The target is an OmpA-like domain-containing protein from Leptospira, and the sequence used here may be just one domain of it. The site centers on a helix and the loop that follows it, where hydrophobic side chains lie among charged ones. The binder is an antibody Fv. Every structure and change in binding described here is a computational prediction, not an experimental observation.

Target sequence: MIFENPYQKTEKQTDVTSFTIYFAKKSNLIPKPDLVRLQTVADFLNRNRNYEIHIDAHAVEGKNNEENIMISEKRSLEVERFLLIHFVEPNQIRRLFYGNTKSPNQTKEHEALNRRVEIQLHPMN

Starting design: VH: QVQLQQSGAELVRPGTSVKVSCKASGYSFFYDNIQWIKQRPGQGLEWIGVITTYSGQTDYNANFKGKATLTADKSSSIVYMQLSSLTSDDSAVYFCARSDYHHVRELVYWGQGTTLTVSS VL: DVVMTQTPLSLPVSLGDQASISCSSSQSLLNKNGNTFAHWYLQKPGQSPKLLIYKDKNRFSGVPDRFSGSGSGTYFTLKISRVEAEDLGVYFCSQSSRKLFTFGGGTKLEIK

Structure prediction before any mutation:
Amino acid sequence: MIFENPYQKTEKQTDVTSFTIYFAKKSNLIPKPDLVRLQTVADFLNRNRNYEIHIDAHAVEGKNNEENIMISEKRSLEVERFLLIHFVEPNQIRRLFYGNTKSPNQTKEHEALNRRVEIQLHPMN
Amino acid sequence: QVQLQQSGAELVRPGTSVKVSCKASGYSFFYDNIQWIKQRPGQGLEWIGVITTYSGQTDYNANFKGKATLTADKSSSIVYMQLSSLTSDDSAVYFCARSDYHHVRELVYWGQGTTLTVSS
Amino acid sequence: DVVMTQTPLSLPVSLGDQASISCSSSQSLLNKNGNTFAHWYLQKPGQSPKLLIYKDKNRFSGVPDRFSGSGSGTYFTLKISRVEAEDLGVYFCSQSSRKLFTFGGGTKLEIK
């Protein structure tokens, strides 16, 4: 999907692009395929100053609530840092982190699915 | 210890091109950018543009589009700025600069500057 | 483009004086997260600029506490409580809220 591709005359449509970045245990390192996707997102945001990115970060693998908050914050900050380095303006970024409070299934079998940052593009209000 | 080492002073004729280098050394983050700033004698600072070291992506001040071209050699950690069609207005000190992991929108590390003199 | 207008252009002082430098921006530099992307640099003669204050009020590592910054979204002040010889040089305010970074015209802090 090409974010800068206009929908005014072709089969491409205006979509809210969303995807999830999954992390290794207690890591805030962004996997390389997700860096490629984030670079595409940054290119879109640089051409569309009326759009913002919502970054919603989660962690469930910490020893307590405080560690989960810290891990989720570091994940959110790493995504924000990548976007800022790639020329996205600070006013285009809405960053939140939740520790484990927005992860409904926290069983060990689902831990890897919860070590995540959710990305969505939205027009600004 | 992050350092930015720039190439030496240049004395060139109008209408020619020049290429200034900026070599990064020390620890750096996986993705980084190098920004270029112009300072004419006795005058303020003017932002030229930026290049990301990971992707080679660039962006420019409109006043420098067509004048400046930024490139990077990832294997040597060198960024280049080429200035074309030189005039006396291009005579200045040129700085490369970069952010830090914790200061991503601030110019934390600066090269020593490269003096360019365009003289007929 | 965000225009940064800096005053005064020259500020003669005696050592030990207080000093105050002002900068205004043509647009608000406050972002949605409460951060203000206005900064202060010092350039000593023959040297590159060095970061002093980032995000309007935060001293960079190694900057003495006689330097303080304050501001609103459009108006910013750098204060030096007691000027020392090492503080002499040209001070620049700057904004990085937009992709095009811009700088104030500079304030030369010099001995009377």

Residues are numbered sequentially along each chain, not by an antibody scheme. At the outset, heavy-chain Y31, N33, Y101, V104 and R105 lie along the target helix containing E78, R81, F82, L84 and I85. The second heavy-chain binding loop meets target H86 and F87, while the light chain covers target E89, P90 and N91.

Round 1 combines heavy-chain Y31G/N33S/Y101F with light-chain S96H, and the result scores far below the starting design. In that design, heavy-chain Y31 rests against target R81 and F82, N33 hydrogen-bonds to the backbone of target I85, and Y101 hydrogen-bonds to target E78. The substitutions remove a ring, shorten a polar side chain and delete a hydroxyl, while enlarging a light-chain residue near target P90. The model cannot place the variant reliably, so there are no new contacts to read.

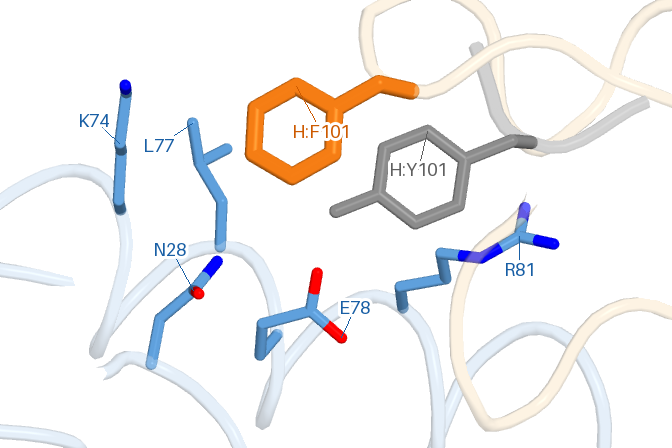
Heavy-chain Y101F near target E78 and R81, with the old side chain in gray, the new one in orange and target residues in blue. Each close-up shows one of several predicted models, with close polar atoms joined by dashes; the text counts only contacts that most of the models share.

In round 2, heavy-chain F30L/D32G with light-chain S96V/R98M underperforms badly in silico. Both heavy-chain positions remain peripheral. Light-chain V96 reaches target F87, and M98 lies against target R49 while its backbone hydrogen-bonds to target E89. However, backbone hydrogen bonds from light-chain K32 to target N91 and from light-chain K99 to target E89 disappear. Losing them, along with an arginine beside the acidic E89, may outweigh the added hydrophobic contact.

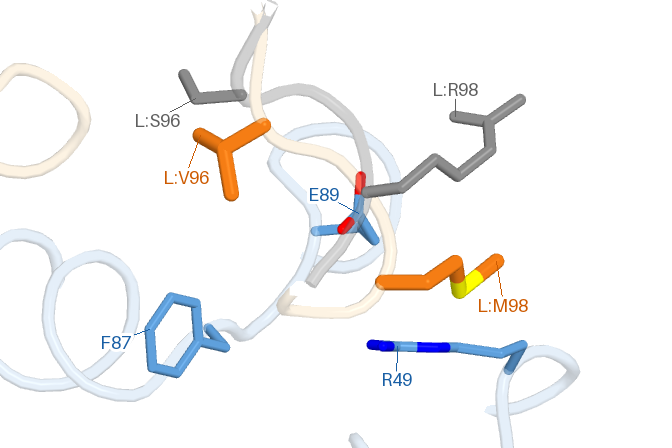
Light-chain S96V/R98M near target R49, F87 and E89, with the old binder laid onto the new pose.

Round 3 tries heavy-chain Y54L/Y101D/V104G/R105Y, which is much less likely to bind, by the model. Three of these positions normally hold the target helix: Y101 meets E78 and R81, V104 meets R81 and L84, and R105 hydrogen-bonds to the backbone of L84 and V88. No dependable binding arrangement emerges. Disturbing that whole stretch is a plausible cause, but the individual effects cannot be separated.

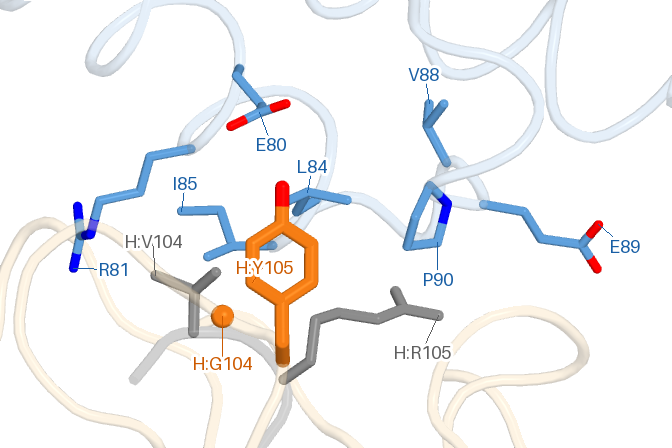
Heavy-chain V104G/R105Y near target R81, L84, V88 and P90.

Round 4 makes the single substitution light-chain N31A, and it outperforms the starting design in silico. Asparagine and alanine both sit against target P90. A proline ring offers no hydrogen-bonding partner, so a methyl group may suit it better than an amide that prefers water. The gain comes even though neighboring light-chain K32 loses a hydrogen bond to the backbone of target N91. This variant becomes the working design.

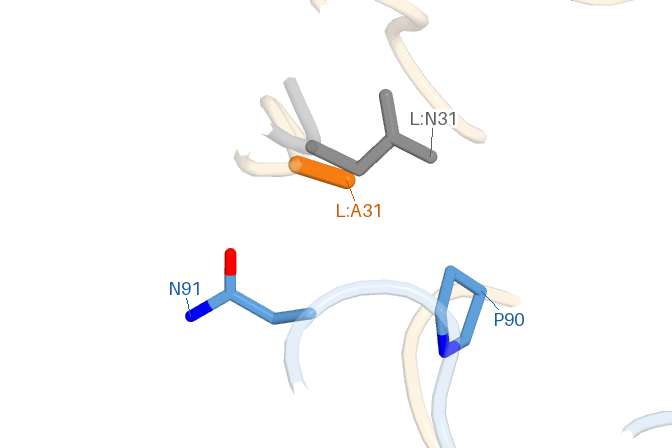
Light-chain N31A beside target P90 and N91.

Heavy-chain Q57K, in round 5, scores above the working design. The glutamine, in the second heavy-chain loop, hydrogen-bonds to target Q39. Lysine instead forms a salt bridge with target D43 and lies against target F87. Its shape probably lets it do both jobs, with a charged tip for the carboxylate and a hydrocarbon stem for the ring. K57 is carried forward.

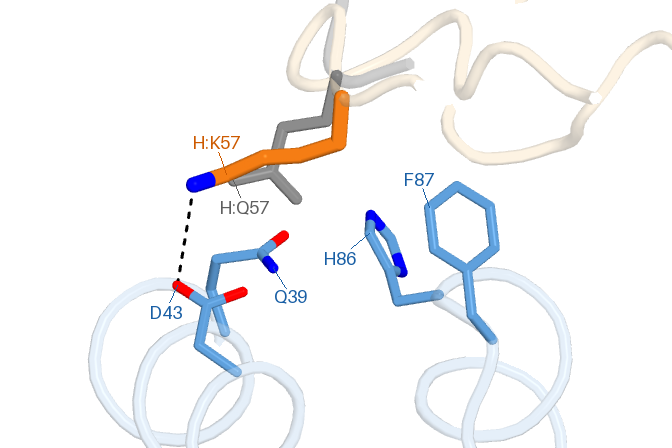
Heavy-chain Q57K among target Q39, D43 and F87.

With heavy-chain R105Y alone in round 6, the design is far less likely to bind, by the model. Tyrosine keeps the arginine's contacts with target L84 and P90 but loses its hydrogen bonds to the backbone of L84 and V88. Backbone carbonyls near the end of a helix are natural partners for a positive group with several hydrogen-bond donors, which tyrosine lacks. Heavy-chain T52 and Y54 find new contacts, without making up the difference.

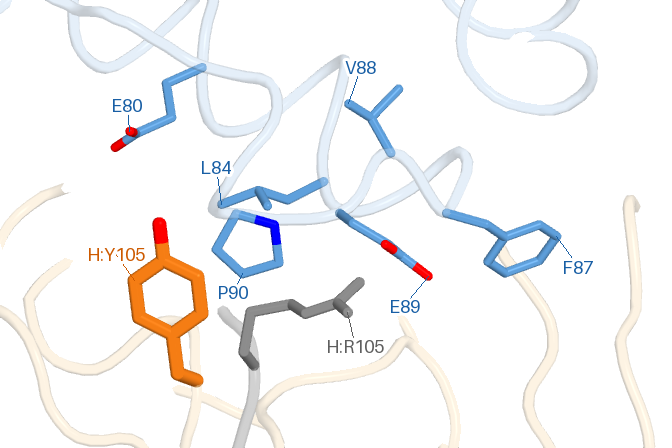
Heavy-chain R105Y near target L84, V88 and P90.

Round 7 joins heavy-chain N33I to light-chain K32S/F37Y/S97V, and the combination outperforms the working design in silico. Heavy-chain I33 gives up a hydrogen bond to the backbone of target I85 but now lies against both I85 and H86. Light-chain S32 loses the lysine's salt bridge to target E52, keeps a hydrogen bond from its own backbone to target N91, and adds one to target R94. Light-chain Y37 stays on target P90, and V97 only grazes the target loop.

The surroundings change too. Heavy-chain Q35 and framework residue W47 now meet target F87 as heavy-chain T52 and K57 leave it, and heavy-chain Y54 hydrogen-bonds to target H86. A better fit around I85, H86 and F87 may explain the gain, though no single substitution can take the credit. All four enter the working design.

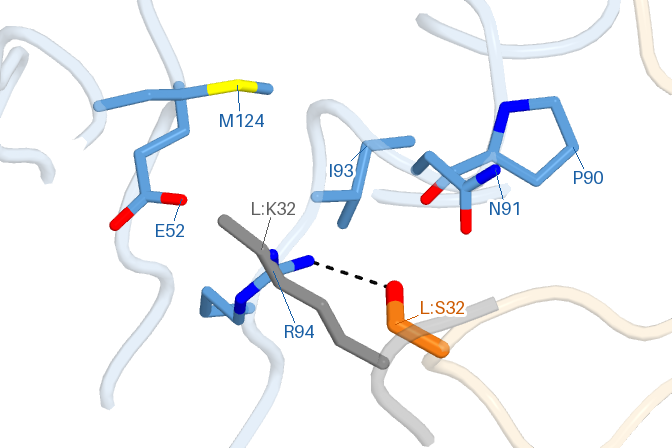
Light-chain K32S near target E52, N91 and R94.

Round 8 tests heavy-chain R105Y on this updated design, where it scores far below the working design. This time the tyrosine is modelled with hydrogen bonds to the backbone of target L84 and V88, so the loss of those bonds cannot be the whole explanation. Heavy-chain I33 leaves target H86, and heavy-chain Q35 and W47 leave target F87. A rigid, uncharged ring may seat the antibody differently from a flexible arginine.

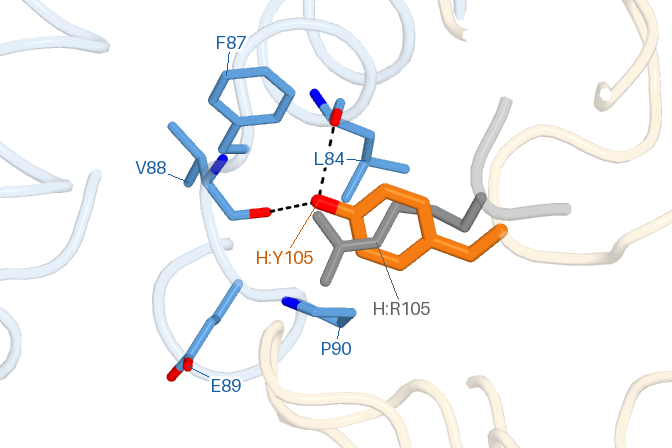
Heavy-chain R105Y beside target L84, F87, V88 and P90.

Heavy-chain R105F follows in round 9 and underperforms by a wide margin in silico. Phenylalanine touches target L84 and P90, but its ring cannot donate the arginine's hydrogen bonds. The same contacts with target H86 and F87 are lost as in round 8. An aromatic side chain appears to suit this spot poorly, with or without a hydroxyl.

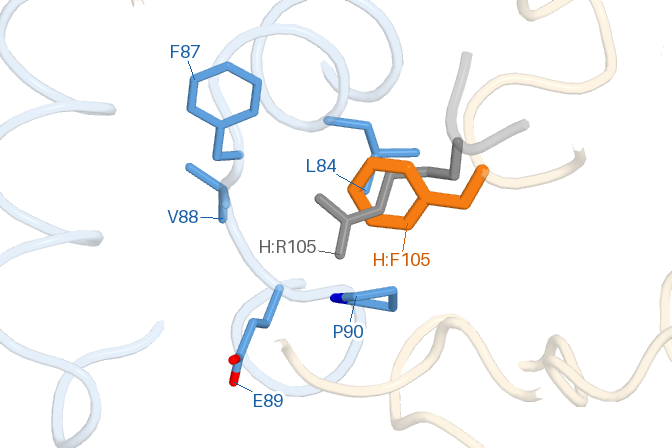
Heavy-chain R105F near target L84, V88 and P90.

In round 10, light-chain Y37D leaves the design much less likely to bind, by the model. The tyrosine ring rests on target P90, whereas the short aspartate hardly reaches it. Aromatic rings stack well against proline, and a carboxylate is costly to shield from water, so the substitution probably removes a good contact and adds a penalty. Heavy-chain R105 gains contact with P90 but does not compensate.

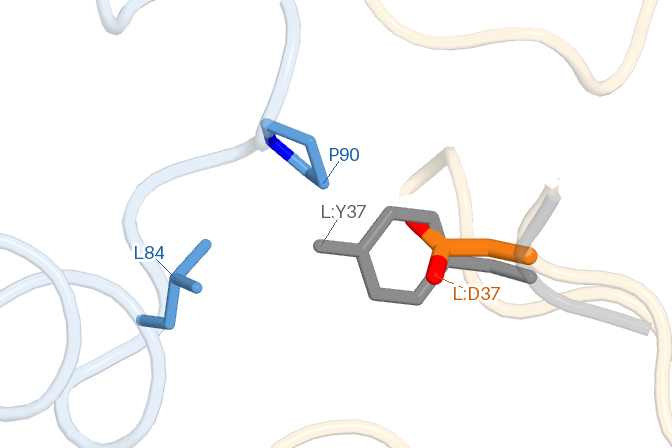
Light-chain Y37D near target L84 and P90.

Round 11 pairs heavy-chain Y54N/Y101E/V104M with light-chain Y37M, scoring well below the working design. Heavy-chain N54 loses the tyrosine's hydrogen bond to target H86. Heavy-chain E101 makes a salt bridge with target R81 but abandons target E78, whose charge it now shares. Each methionine touches the same target residues as its predecessor. Three tyrosines go at once, and the new salt bridge evidently does not offset the combined changes.

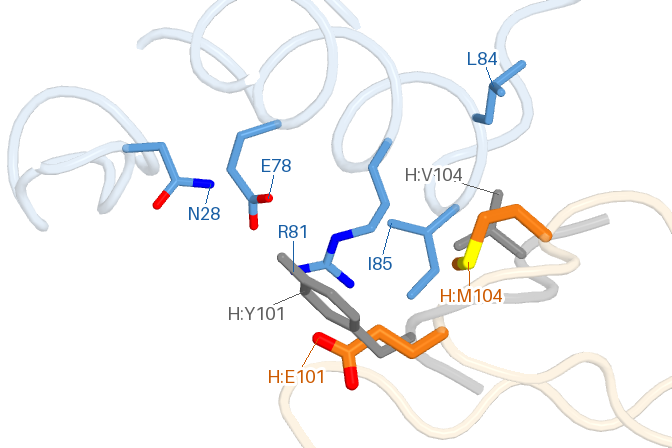
Heavy-chain Y101E/V104M near target E78, R81, L84 and I85.

Heavy-chain F29Y, in round 12, scores about level with the working design. Neither ring makes a lasting contact with the target, so the added hydroxyl presumably has nothing to engage there. F29 is retained.

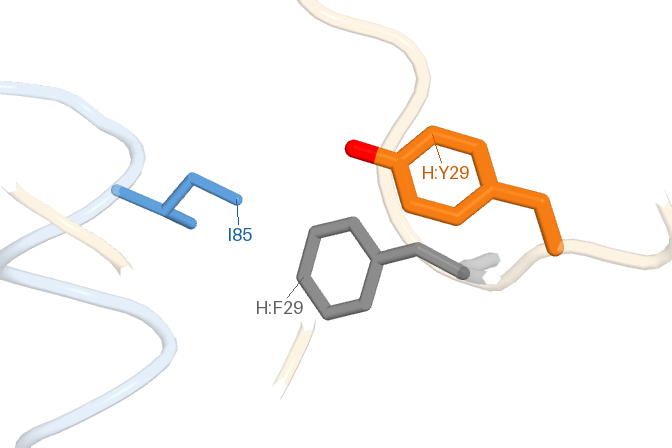
Heavy-chain F29Y, shown with target I85.

Round 13 introduces heavy-chain R105I, which underperforms in silico, though less severely than the aromatic replacements. Isoleucine contacts target L84 and P90 but offers no side-chain hydrogen bonds, and the contacts of heavy-chain I33 with target H86 and of heavy-chain Q35 and W47 with target F87 are lost again. Its smaller size may be easier to accommodate than a ring. Taken together, the replacements suggest that arginine's reach, charge and hydrogen bonding matter here beyond simple hydrophobic contact.

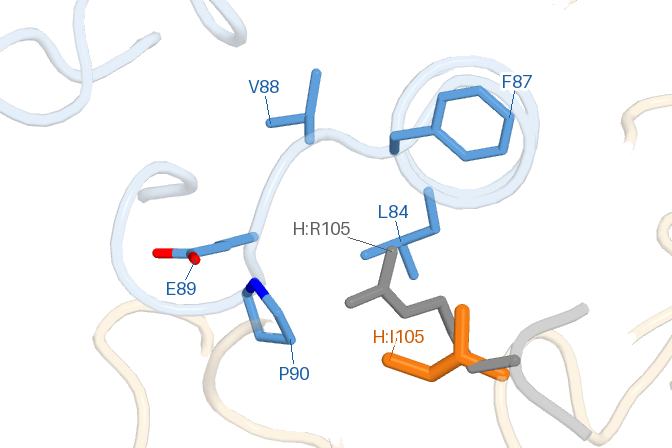
Heavy-chain R105I beside target L84, V88 and P90.

In round 14, heavy-chain F29P/Y31D/I33L/K57L is far less likely to bind, by the model. P29 stays clear of the target. D31 gives up the tyrosine's contact with target F82 and only brushes H86, while L33 keeps target I85 but trades H86 for F87. L57 cannot form the salt bridge to target D43. Losing that bridge fits the lesson of round 5, but the four substitutions are not tested separately.

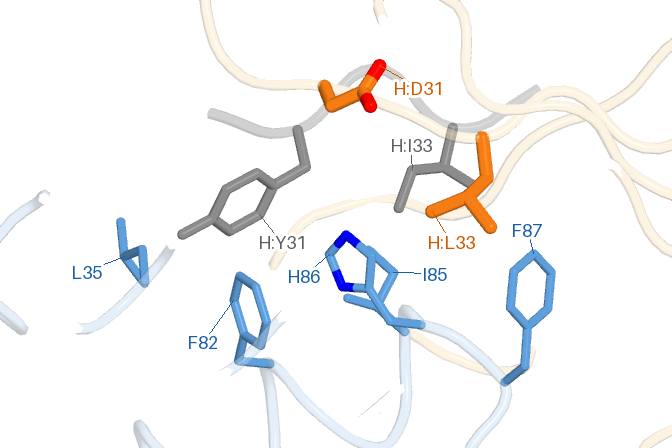
Heavy-chain Y31D/I33L near target F82, I85, H86 and F87.

The best design overall is the one from round 7, carrying heavy-chain N33I/Q57K and light-chain N31A/K32S/F37Y/S97V. It scores far above the starting design, and the model is confident in its interface.

Final design: VH: QVQLQQSGAELVRPGTSVKVSCKASGYSFFYDIIQWIKQRPGQGLEWIGVITTYSGKTDYNANFKGKATLTADKSSSIVYMQLSSLTSDDSAVYFCARSDYHHVRELVYWGQGTTLTVSS VL: DVVMTQTPLSLPVSLGDQASISCSSSQSLLASNGNTYAHWYLQKPGQSPKLLIYKDKNRFSGVPDRFSGSGSGTYFTLKISRVEAEDLGVYFCSQSVRKLFTFGGGTKLEIK

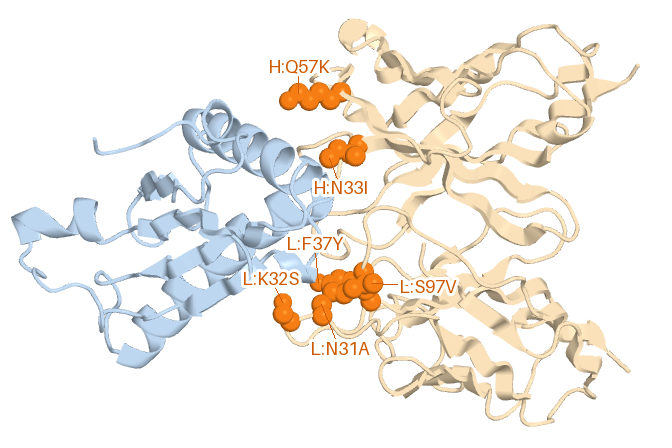
The final complex, with the target in pale blue, the binder in pale orange and side chains that differ from the start as orange spheres.

For this target, the predictions favor a binder that covers the exposed stretch from L84 to P90 and places polar groups where they have specific partners. The clearest evidence comes from single substitutions. Heavy-chain position 105 wants arginine, directed at the backbone of target L84 and V88, and heavy-chain position 57 does better with lysine facing target D43. Around target P90, the model prefers a small nonpolar residue at light-chain position 31 and an aromatic ring at light-chain position 37.

Other preferences are less certain because they rest on grouped substitutions and modelled contacts. On the heavy chain, they are isoleucine at 33 against target I85 and H86, valine at 104 against target L84, and tyrosines at 31, 54 and 101 facing target F82, H86 and the E78/R81 pair, respectively. Heavy-chain Q35, W47 and V50 help enclose target F87, while light-chain S32 and K99 supply hydrogen bonds to target N91, R94 and E89. The predictions argue against aromatic or aliphatic replacements for heavy-chain R105, an aspartate at light-chain position 37, and removing several of the interface tyrosines at once.